Recognition of a Bacterial Enoyl-CoA Hydratase by a Minibinder

The target is a bacterial enoyl-CoA hydratase, or possibly one domain of it, from a family of enzymes that add water across a double bond in fatty acid breakdown. The site combines a short exposed strand, neighbouring loops and several helices, and an 83-residue minibinder meets it with loops, two strands and a helix. All structures and effects described here come from computational prediction and evaluation of the interface, not from measurement.

Target sequence: MPAAKLGLGYGYGGVQQLVGLVGSAWASEILFSARRLSHDEALAIGLVNRVVPVADLEATVKELAGTIAANAPLTVTACKAAIREARKDPAQRDLERVSRLVEACFRSEDYKEGQAAFMAKRPARFQGR

Starting binder sequence: SDSMPLPIGGDGEFVEIDFLDLIAVPSPGDGAVLALKPSENKITKEVLDLIVEFTKDYKKAYEAKSKEKAKEAYKKLLEKLNS

Computed backbone of the complex, before any changes:
């Protein structure tokens, strides 16, 4: 049951995450009304990336996961870390860690492989190092 | 907990899932939603393969209308991620 219908308050962290995803206007409507959204609303406002028929769910997930798995793991890791820090309040961000992860990408064997594969018009074969 | 459930659809929502980089679950009305949510887990092919297998188990639990099977699928995923 939504908190507004119980007279309960949400913690700041949860509200902060929602505002970051959908903005304050949609966060206000969601939290004040305590209503549930349709799939189309959730997609339109940025709560979810895609809505697909249930019959297509497994194939869609496999395709997306496969696409991510084919990319450079160090790069995906660095991007993930940066996205996680960007969601925090500025004083709590560990930007030095993000910089180290980005630097690791520039120094990696995978970066050399990515460049070589691009020039040769072949798929890259990444090893996470 | 600081997690906030996705306010999507009507009755029949299942177990809240917080620790996946990719959330792909059935929802009411014959739809399914996919969301990318960065977790603390390392993103590797092995982790992504575990998420694909979880999606299959969760969909089966949803089709069976069994929150207990959905919880079991999630616990199995967490055990594998921690091994």
């Amino acid at each position: 049951m939504p908190a507004a219908k119980l007279g309960l308050g949400y913690g700041y962290g949860g509200v902060q995450q929602l505002v970051g995803l959908v903005g304050s206007a949609w966060a206000s409507e969601i939290l004040f009304s305590a209503r549930r959204l349709s799939h189309d609303e959730a997609l339109a406002i940025g709560l979810v990336n895609r809505v697909v028929p249930v019959a297509d769910l497994e194939a869609t997930v496999k395709e997306l996961a496969g696409t991510i798995a084919a990319n450079a793991p160090l790069t995906v890791t660095a991007c993930k870390a940066a996205i996680r820090e960007a969601r925090k309040d500025p004083a709590q961000r560990d930007l030095e860690r993000v910089s180290r992860l980005v630097e690791a990408c520039f120094r990696s064997e995978d970066y050399k492989e990515g460049q070589a594969a691009f020039m040769a018009k072949r798929p890259a074969r990444f090893q996470g190092r | 907990s600081d997690s906030m459930p996705l306010p999507i659809g009507g009755d029949g929502e299942f177990v809240e899932i917080d620790f996946l980089d990719l959330i792909a679950v059935p929802s009411p009305g014959d739809g399914a939603v996919l969301a990318l949510k960065p977790s603390e887990n390392k993103i590797t092919k092995e982790v992504l393969d575990l998420i694909v297998e979880f999606t299959k188990d969760y969909k089966k639990a949803y089709e069976a209308k069994s929150k207990e099977k959905a919880k079991e699928a999630y616990k199995k995923l967490l055990e594998k991620l921690n091994s």

Each round mutates the parent sequence, meaning the best design so far. Mutations always refer to the binder.

The first round tests I8N/L34S. Loop residue I8 rests against the target's H39 and A42. L34, in the binder's second strand, forms backbone hydrogen bonds with target N49 and R50 while its side chain meets L57, T60 and V61. The predicted call is that binding is sharply down. The variant cannot be placed reliably on the target. Both mutations replace hydrophobic side chains with polar ones, so lost nonpolar burial is a likely cause, though their shares cannot be separated.

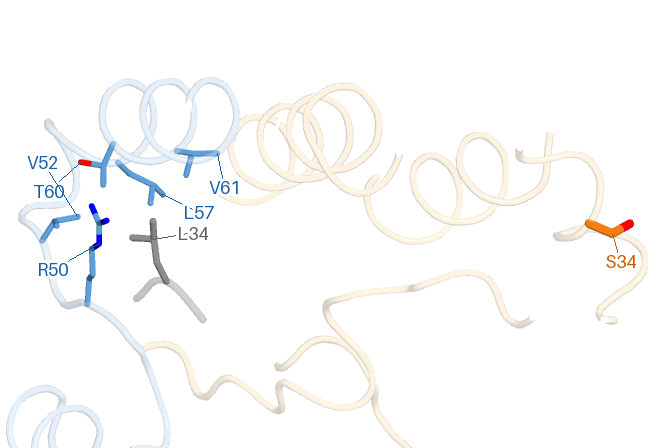
L34S overlaid on the parent's pose near target R50, L57, T60 and V61, with the old side chain gray, the new one orange and target residues blue. Only one of the repeated predictions is pictured each time, with dashes for its possible hydrogen bonds; the description keeps to bonds found in a majority of the models.

Round two tests L36K, at a second-strand residue whose backbone hydrogen-bonds to target N49. Here, predicted binding gets worse, and no dependable pose emerges. Lysine could make the same backbone bond, so the cost probably lies in bringing a charge near the target's hydrophobic L64 and I68.

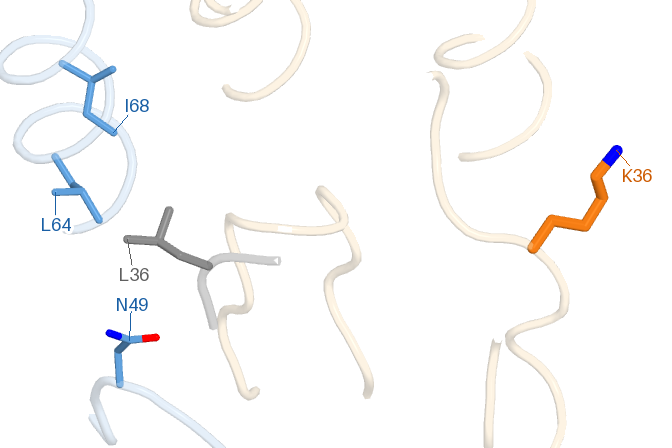
L36K overlaid on the parent's pose near target N49, L64 and I68.

Round three combines S27V/I43E. S27, in the first strand, hydrogen-bonds to target H39, and loop residue I43 lies against target V76 and K80. This variant is modelled as a weaker binder than its parent, and its placement is uncertain. Valine has no hydroxyl to offer the histidine, and glutamate brings charge to a largely nonpolar contact. Either could account for the loss.

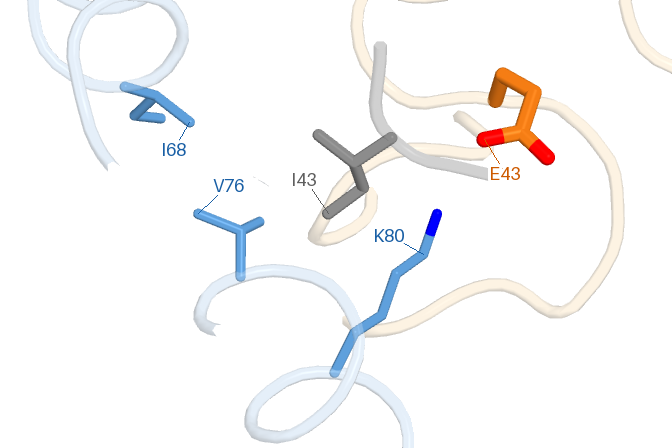
I43E with target I68, V76 and K80.

Round four tests L22I, where the first-strand leucine touches target L64. For this variant, we would expect binding to be stronger than the parent's. I22 reaches both L64 and A65 of the target. Binder L36 also settles against N49, I43 reaches I68 and P38 adds a backbone bond to R84, although I8 and G10 lose contacts with H39 and R36. Isoleucine branches close to the backbone and suits strands, which may seat this segment better against the target helix. L22I is carried forward.

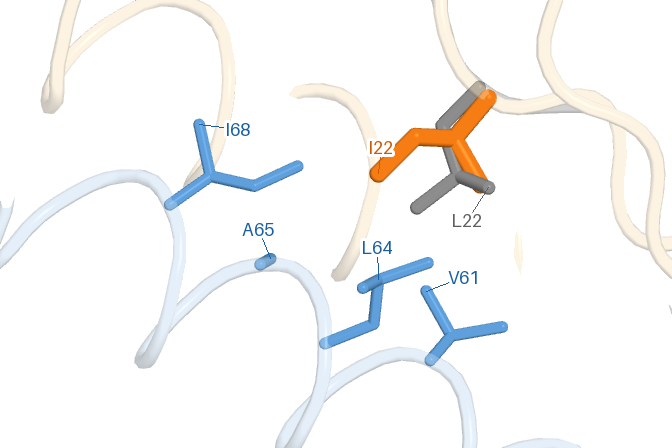
L22I with target V61, L64, A65 and I68.

Round five tests I43Y, with the isoleucine now touching target I68, V76 and K80. The short version is likely worse binding. Tyrosine keeps those partners, but binder I22 loses L64 and A65, and L36 no longer rests against N49. The larger ring appears to displace its neighbours, a cost that a salt bridge gained between binder D11 and target R36 does not repay.

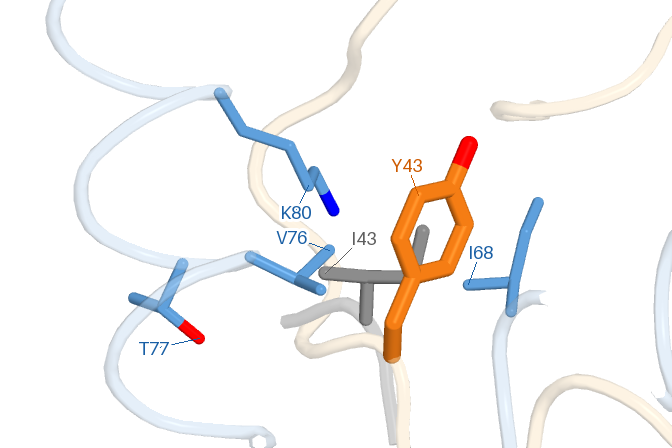
I43Y with target I68, V76, T77 and K80.

Round six pairs G12I/K59I. Loop residue G12 only grazes target R36, while K59, in the binder's helix, forms a salt bridge with target E58. As a result of these mutations, predicted affinity is neither gained nor lost. I12 finds no lasting partner, and I59 lies against target L57 and E58. Nonpolar contact may compensate for the missing salt bridge. The parent sequence is retained.

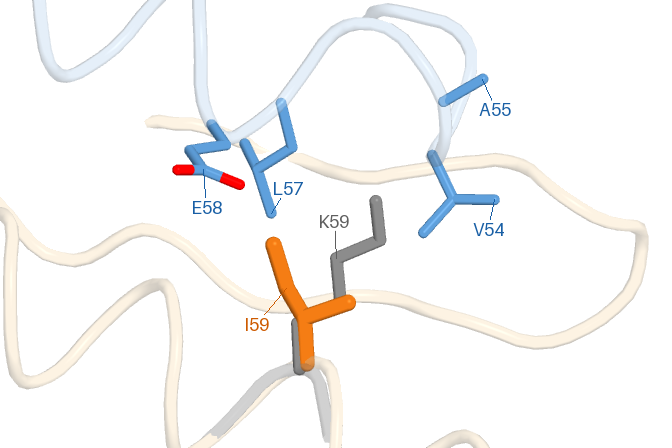
K59I with target V54, A55, L57 and E58.

Round seven tests G12Y/I22T, changing the same glycine near target R36 and the isoleucine that meets target L64 and A65. The computed verdict is that binding is far down, with no trustworthy pose. Threonine keeps isoleucine's branching but is smaller and polar, which could spoil the hydrophobic contact. Position 12 accepted isoleucine in the previous pair, so suspicion falls on T22, although the bulky tyrosine cannot be cleared.

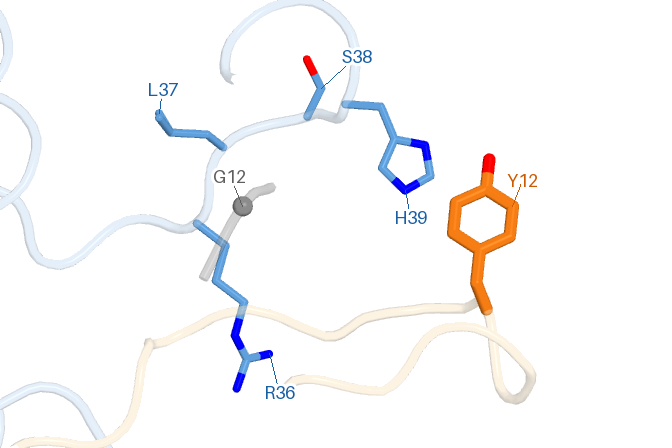
G12Y overlaid on the parent's pose near target R36, L37, S38 and H39.

Round eight tests D21N. This loop aspartate lies against target K80 and forms a salt bridge with it. When it comes to D21N, predicted binding gets much worse, and the binder no longer adopts a well-defined position. Asparagine is nearly the same size but neutral, which points to the negative charge as the important feature.

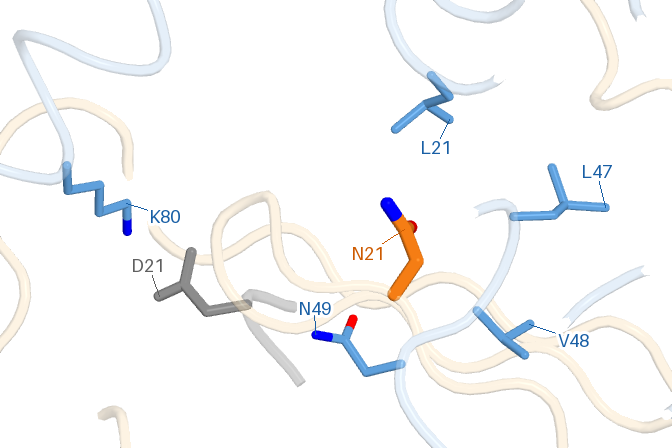
D21N overlaid on the parent's pose near target L21, N49 and K80.

Round nine combines D11E/P26R. Loop residue D11 has no persistent target contact in the parent, whereas first-strand P26 sits against target V54 and L57. The variant is predicted to be a far weaker binder, and no reliable complex is obtained. D11E is conservative, so the likelier cause is exchanging a compact, rigid proline for a long, charged arginine on a hydrophobic patch. The pairing leaves this unproven.

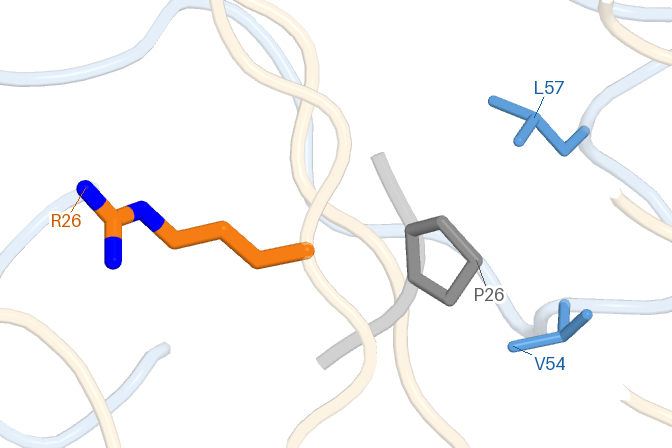
P26R with target V54 and L57.

Round ten tests K37F/I43L. Loop residue K37 scarcely reaches target Q17, and I43 contacts target I68, V76 and K80. We would expect this variant to bind more strongly than the parent. F37 now rests on target L21, and L43 keeps I68 and V76 while releasing K80. The ring plausibly adds hydrophobic contact, and leucine stays aliphatic without the bulk of tyrosine. Neither can be credited alone, and both are carried forward.

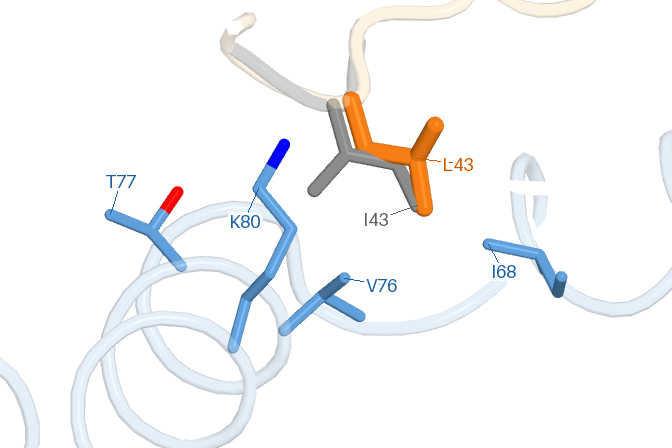
I43L with target I68, V76, T77 and K80.

Round eleven makes G31E/L34I in the second strand. G31 only brushes target H39, V52 and V54. L34 keeps its backbone bonds to target N49 and R50, but its side chain now meets L64. In short, better binding is likely. E31 lies against target H39 and V51, and I34 preserves the backbone bonds while contacting L57, T60 and V61. Filling the space beside a glycine and adding a strand-favoring side chain could both help. The pair enters the parent sequence.

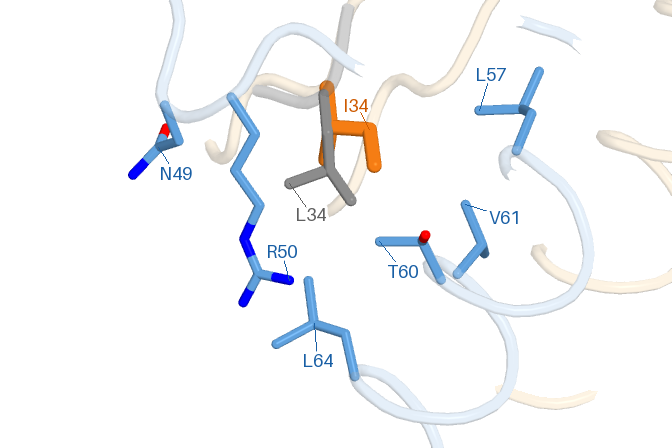
L34I with target N49, R50, L57, T60, V61 and L64.

Round twelve tests E31D, shortening the side chain that touches target H39 and V51. With this mutation, computed affinity is essentially unchanged. Aspartate reaches the same partners, suggesting that the exact length matters little, although binder D21 loses some close contact with target K80. The parent keeps E31.

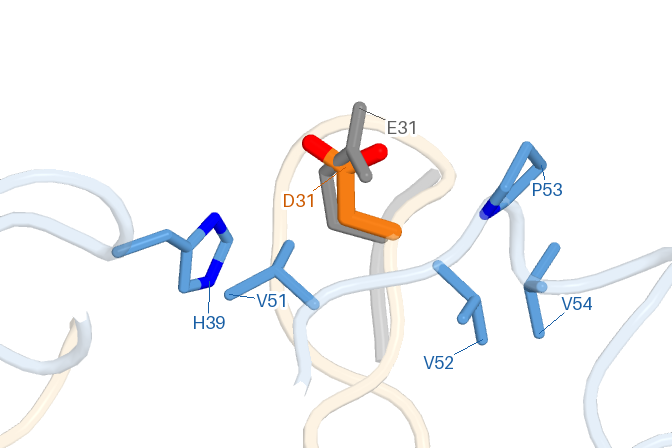
E31D with target H39, V51, V52, P53 and V54.

Round thirteen tests L6Y/P26F. Loop residue L6 touches target L47, and P26 touches target V54 and L57. The prediction here is that binding is down. Both rings keep these partners, and Y6 adds a hydrogen bond to the backbone of L47. Elsewhere, some contacts appear, but binder M4, I8 and D21 lose close contact with target Y10, H39 and K80, respectively. The added bulk may shift the binder, though the contacts do not reveal which mutation is responsible.

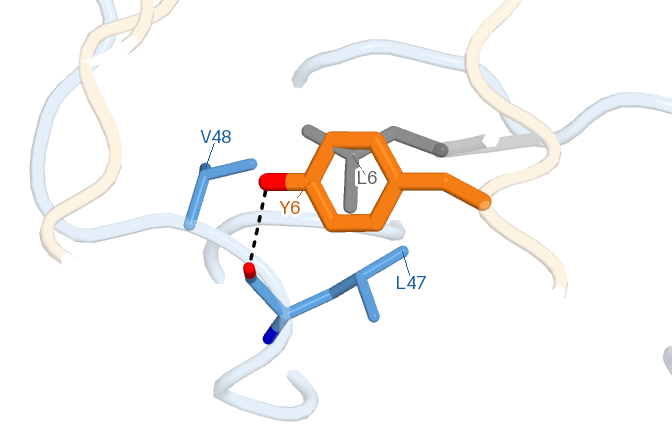
L6Y with target L47 and V48.

Round fourteen combines A32E/I34M. Second-strand A32 makes a backbone hydrogen bond with target V52 and nestles against V54 and L57. I34 pairs with target N49 and R50 and contacts L57, T60 and V61. Modelled binding gets much worse, and the pose becomes unreliable. Glutamate probably forces charge and bulk into a small hydrophobic space, while the flexible methionine may add to the penalty.

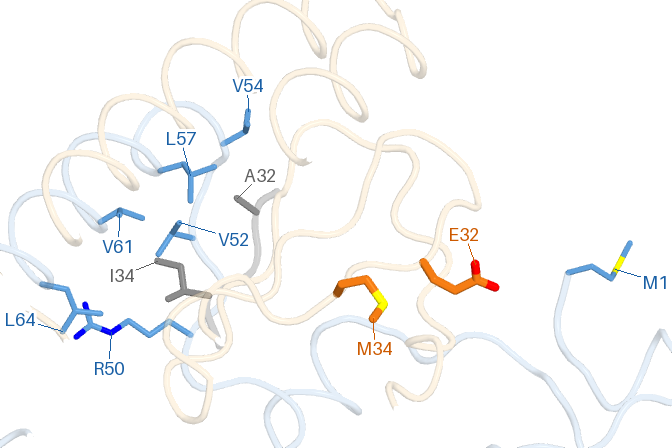
I34M and A32E overlaid on the parent's pose near target R50, V52, V54, L57, V61 and L64.

Round fifteen tests E40D, at a loop glutamate that lies along target R84 and forms a salt bridge with it. The variant is predicted to be about as effective a binder as its parent. D40 keeps the salt bridge but loses the close side-chain packing, which therefore seems to contribute little. E40 is retained.

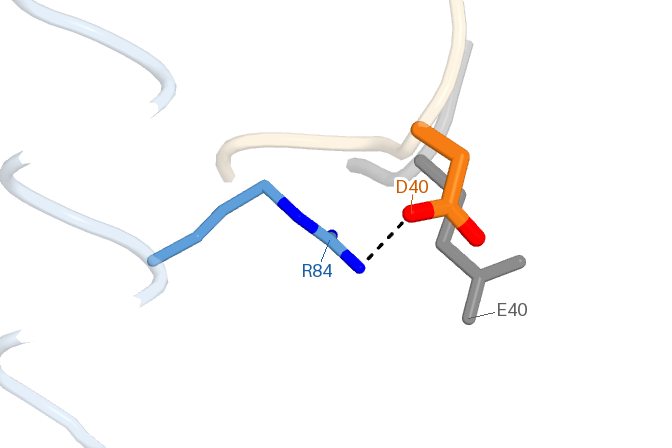
E40D with target R84.

Round sixteen tests I34Y, at the strand residue that bonds to target N49 and R50 and faces L57, T60 and V61. We would expect binding to be far weaker than the parent's. Tyrosine retains the backbone bonds and T60, adds a hydrogen bond to R50 and touches N49 and L64, but it abandons L57 and V61. The ring seems too large for the hydrophobic recess, and the new polar contact does not compensate.

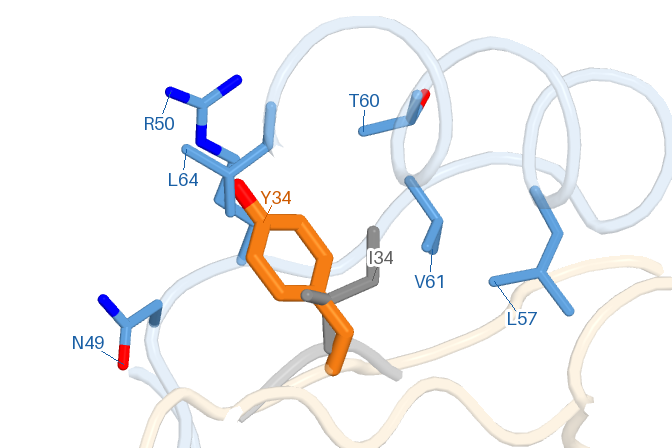
I34Y with target N49, R50, L57, T60, V61 and L64.

The best design is the one from round eleven, carrying L22I/G31E/L34I/K37F/I43L. It is predicted to bind far better than the starting design, with a confidently modelled interface.

Final binder sequence: SDSMPLPIGGDGEFVEIDFLDIIAVPSPGDEAVIALFPSENKLTKEVLDLIVEFTKDYKKAYEAKSKEKAKEAYKKLLEKLNS

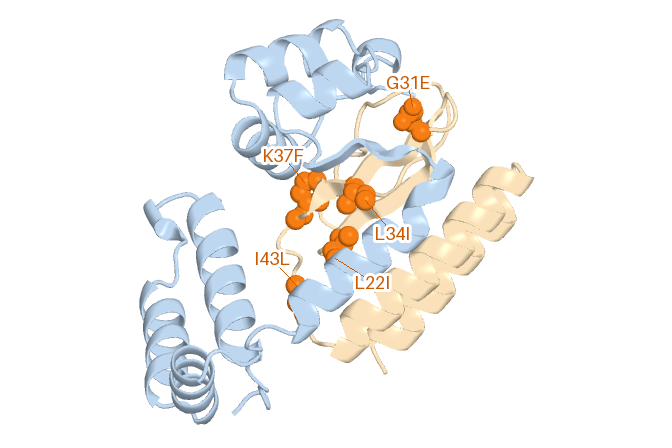
The final complex, with the target pale blue, the binder pale orange and side chains that differ from the start shown as orange spheres.

The predictions favor a binder that pairs its backbone with target N49, R50 and V52 and covers the adjacent hydrophobic surface with closely fitting side chains. On the binder, that means isoleucine at 22 against target L64, isoleucine or leucine at 34, a leucine retained at 36, and leucine or isoleucine at 43 against target I68 and V76. Paired mutations suggest keeping P26 and A32 compact beside target V54 and L57. Phenylalanine at 37 may also help, although its contact with target L21 is not evident in the final model. The binder's M4 to G10 loop supplies further nonpolar contacts and backbone bonds.

Among the polar contacts, the predictions most clearly favor a negative charge at binder position 21, opposite target K80. Either acidic residue serves at 31, beside target H39, and at 40, opposite target R84. They disfavor tyrosine at 34 or 43, lysine at 36 and, less certainly, polar or charged replacements at the other hydrophobic positions. An added hydrogen bond or salt bridge is not expected to make up for a poorer fit in this hydrophobic core.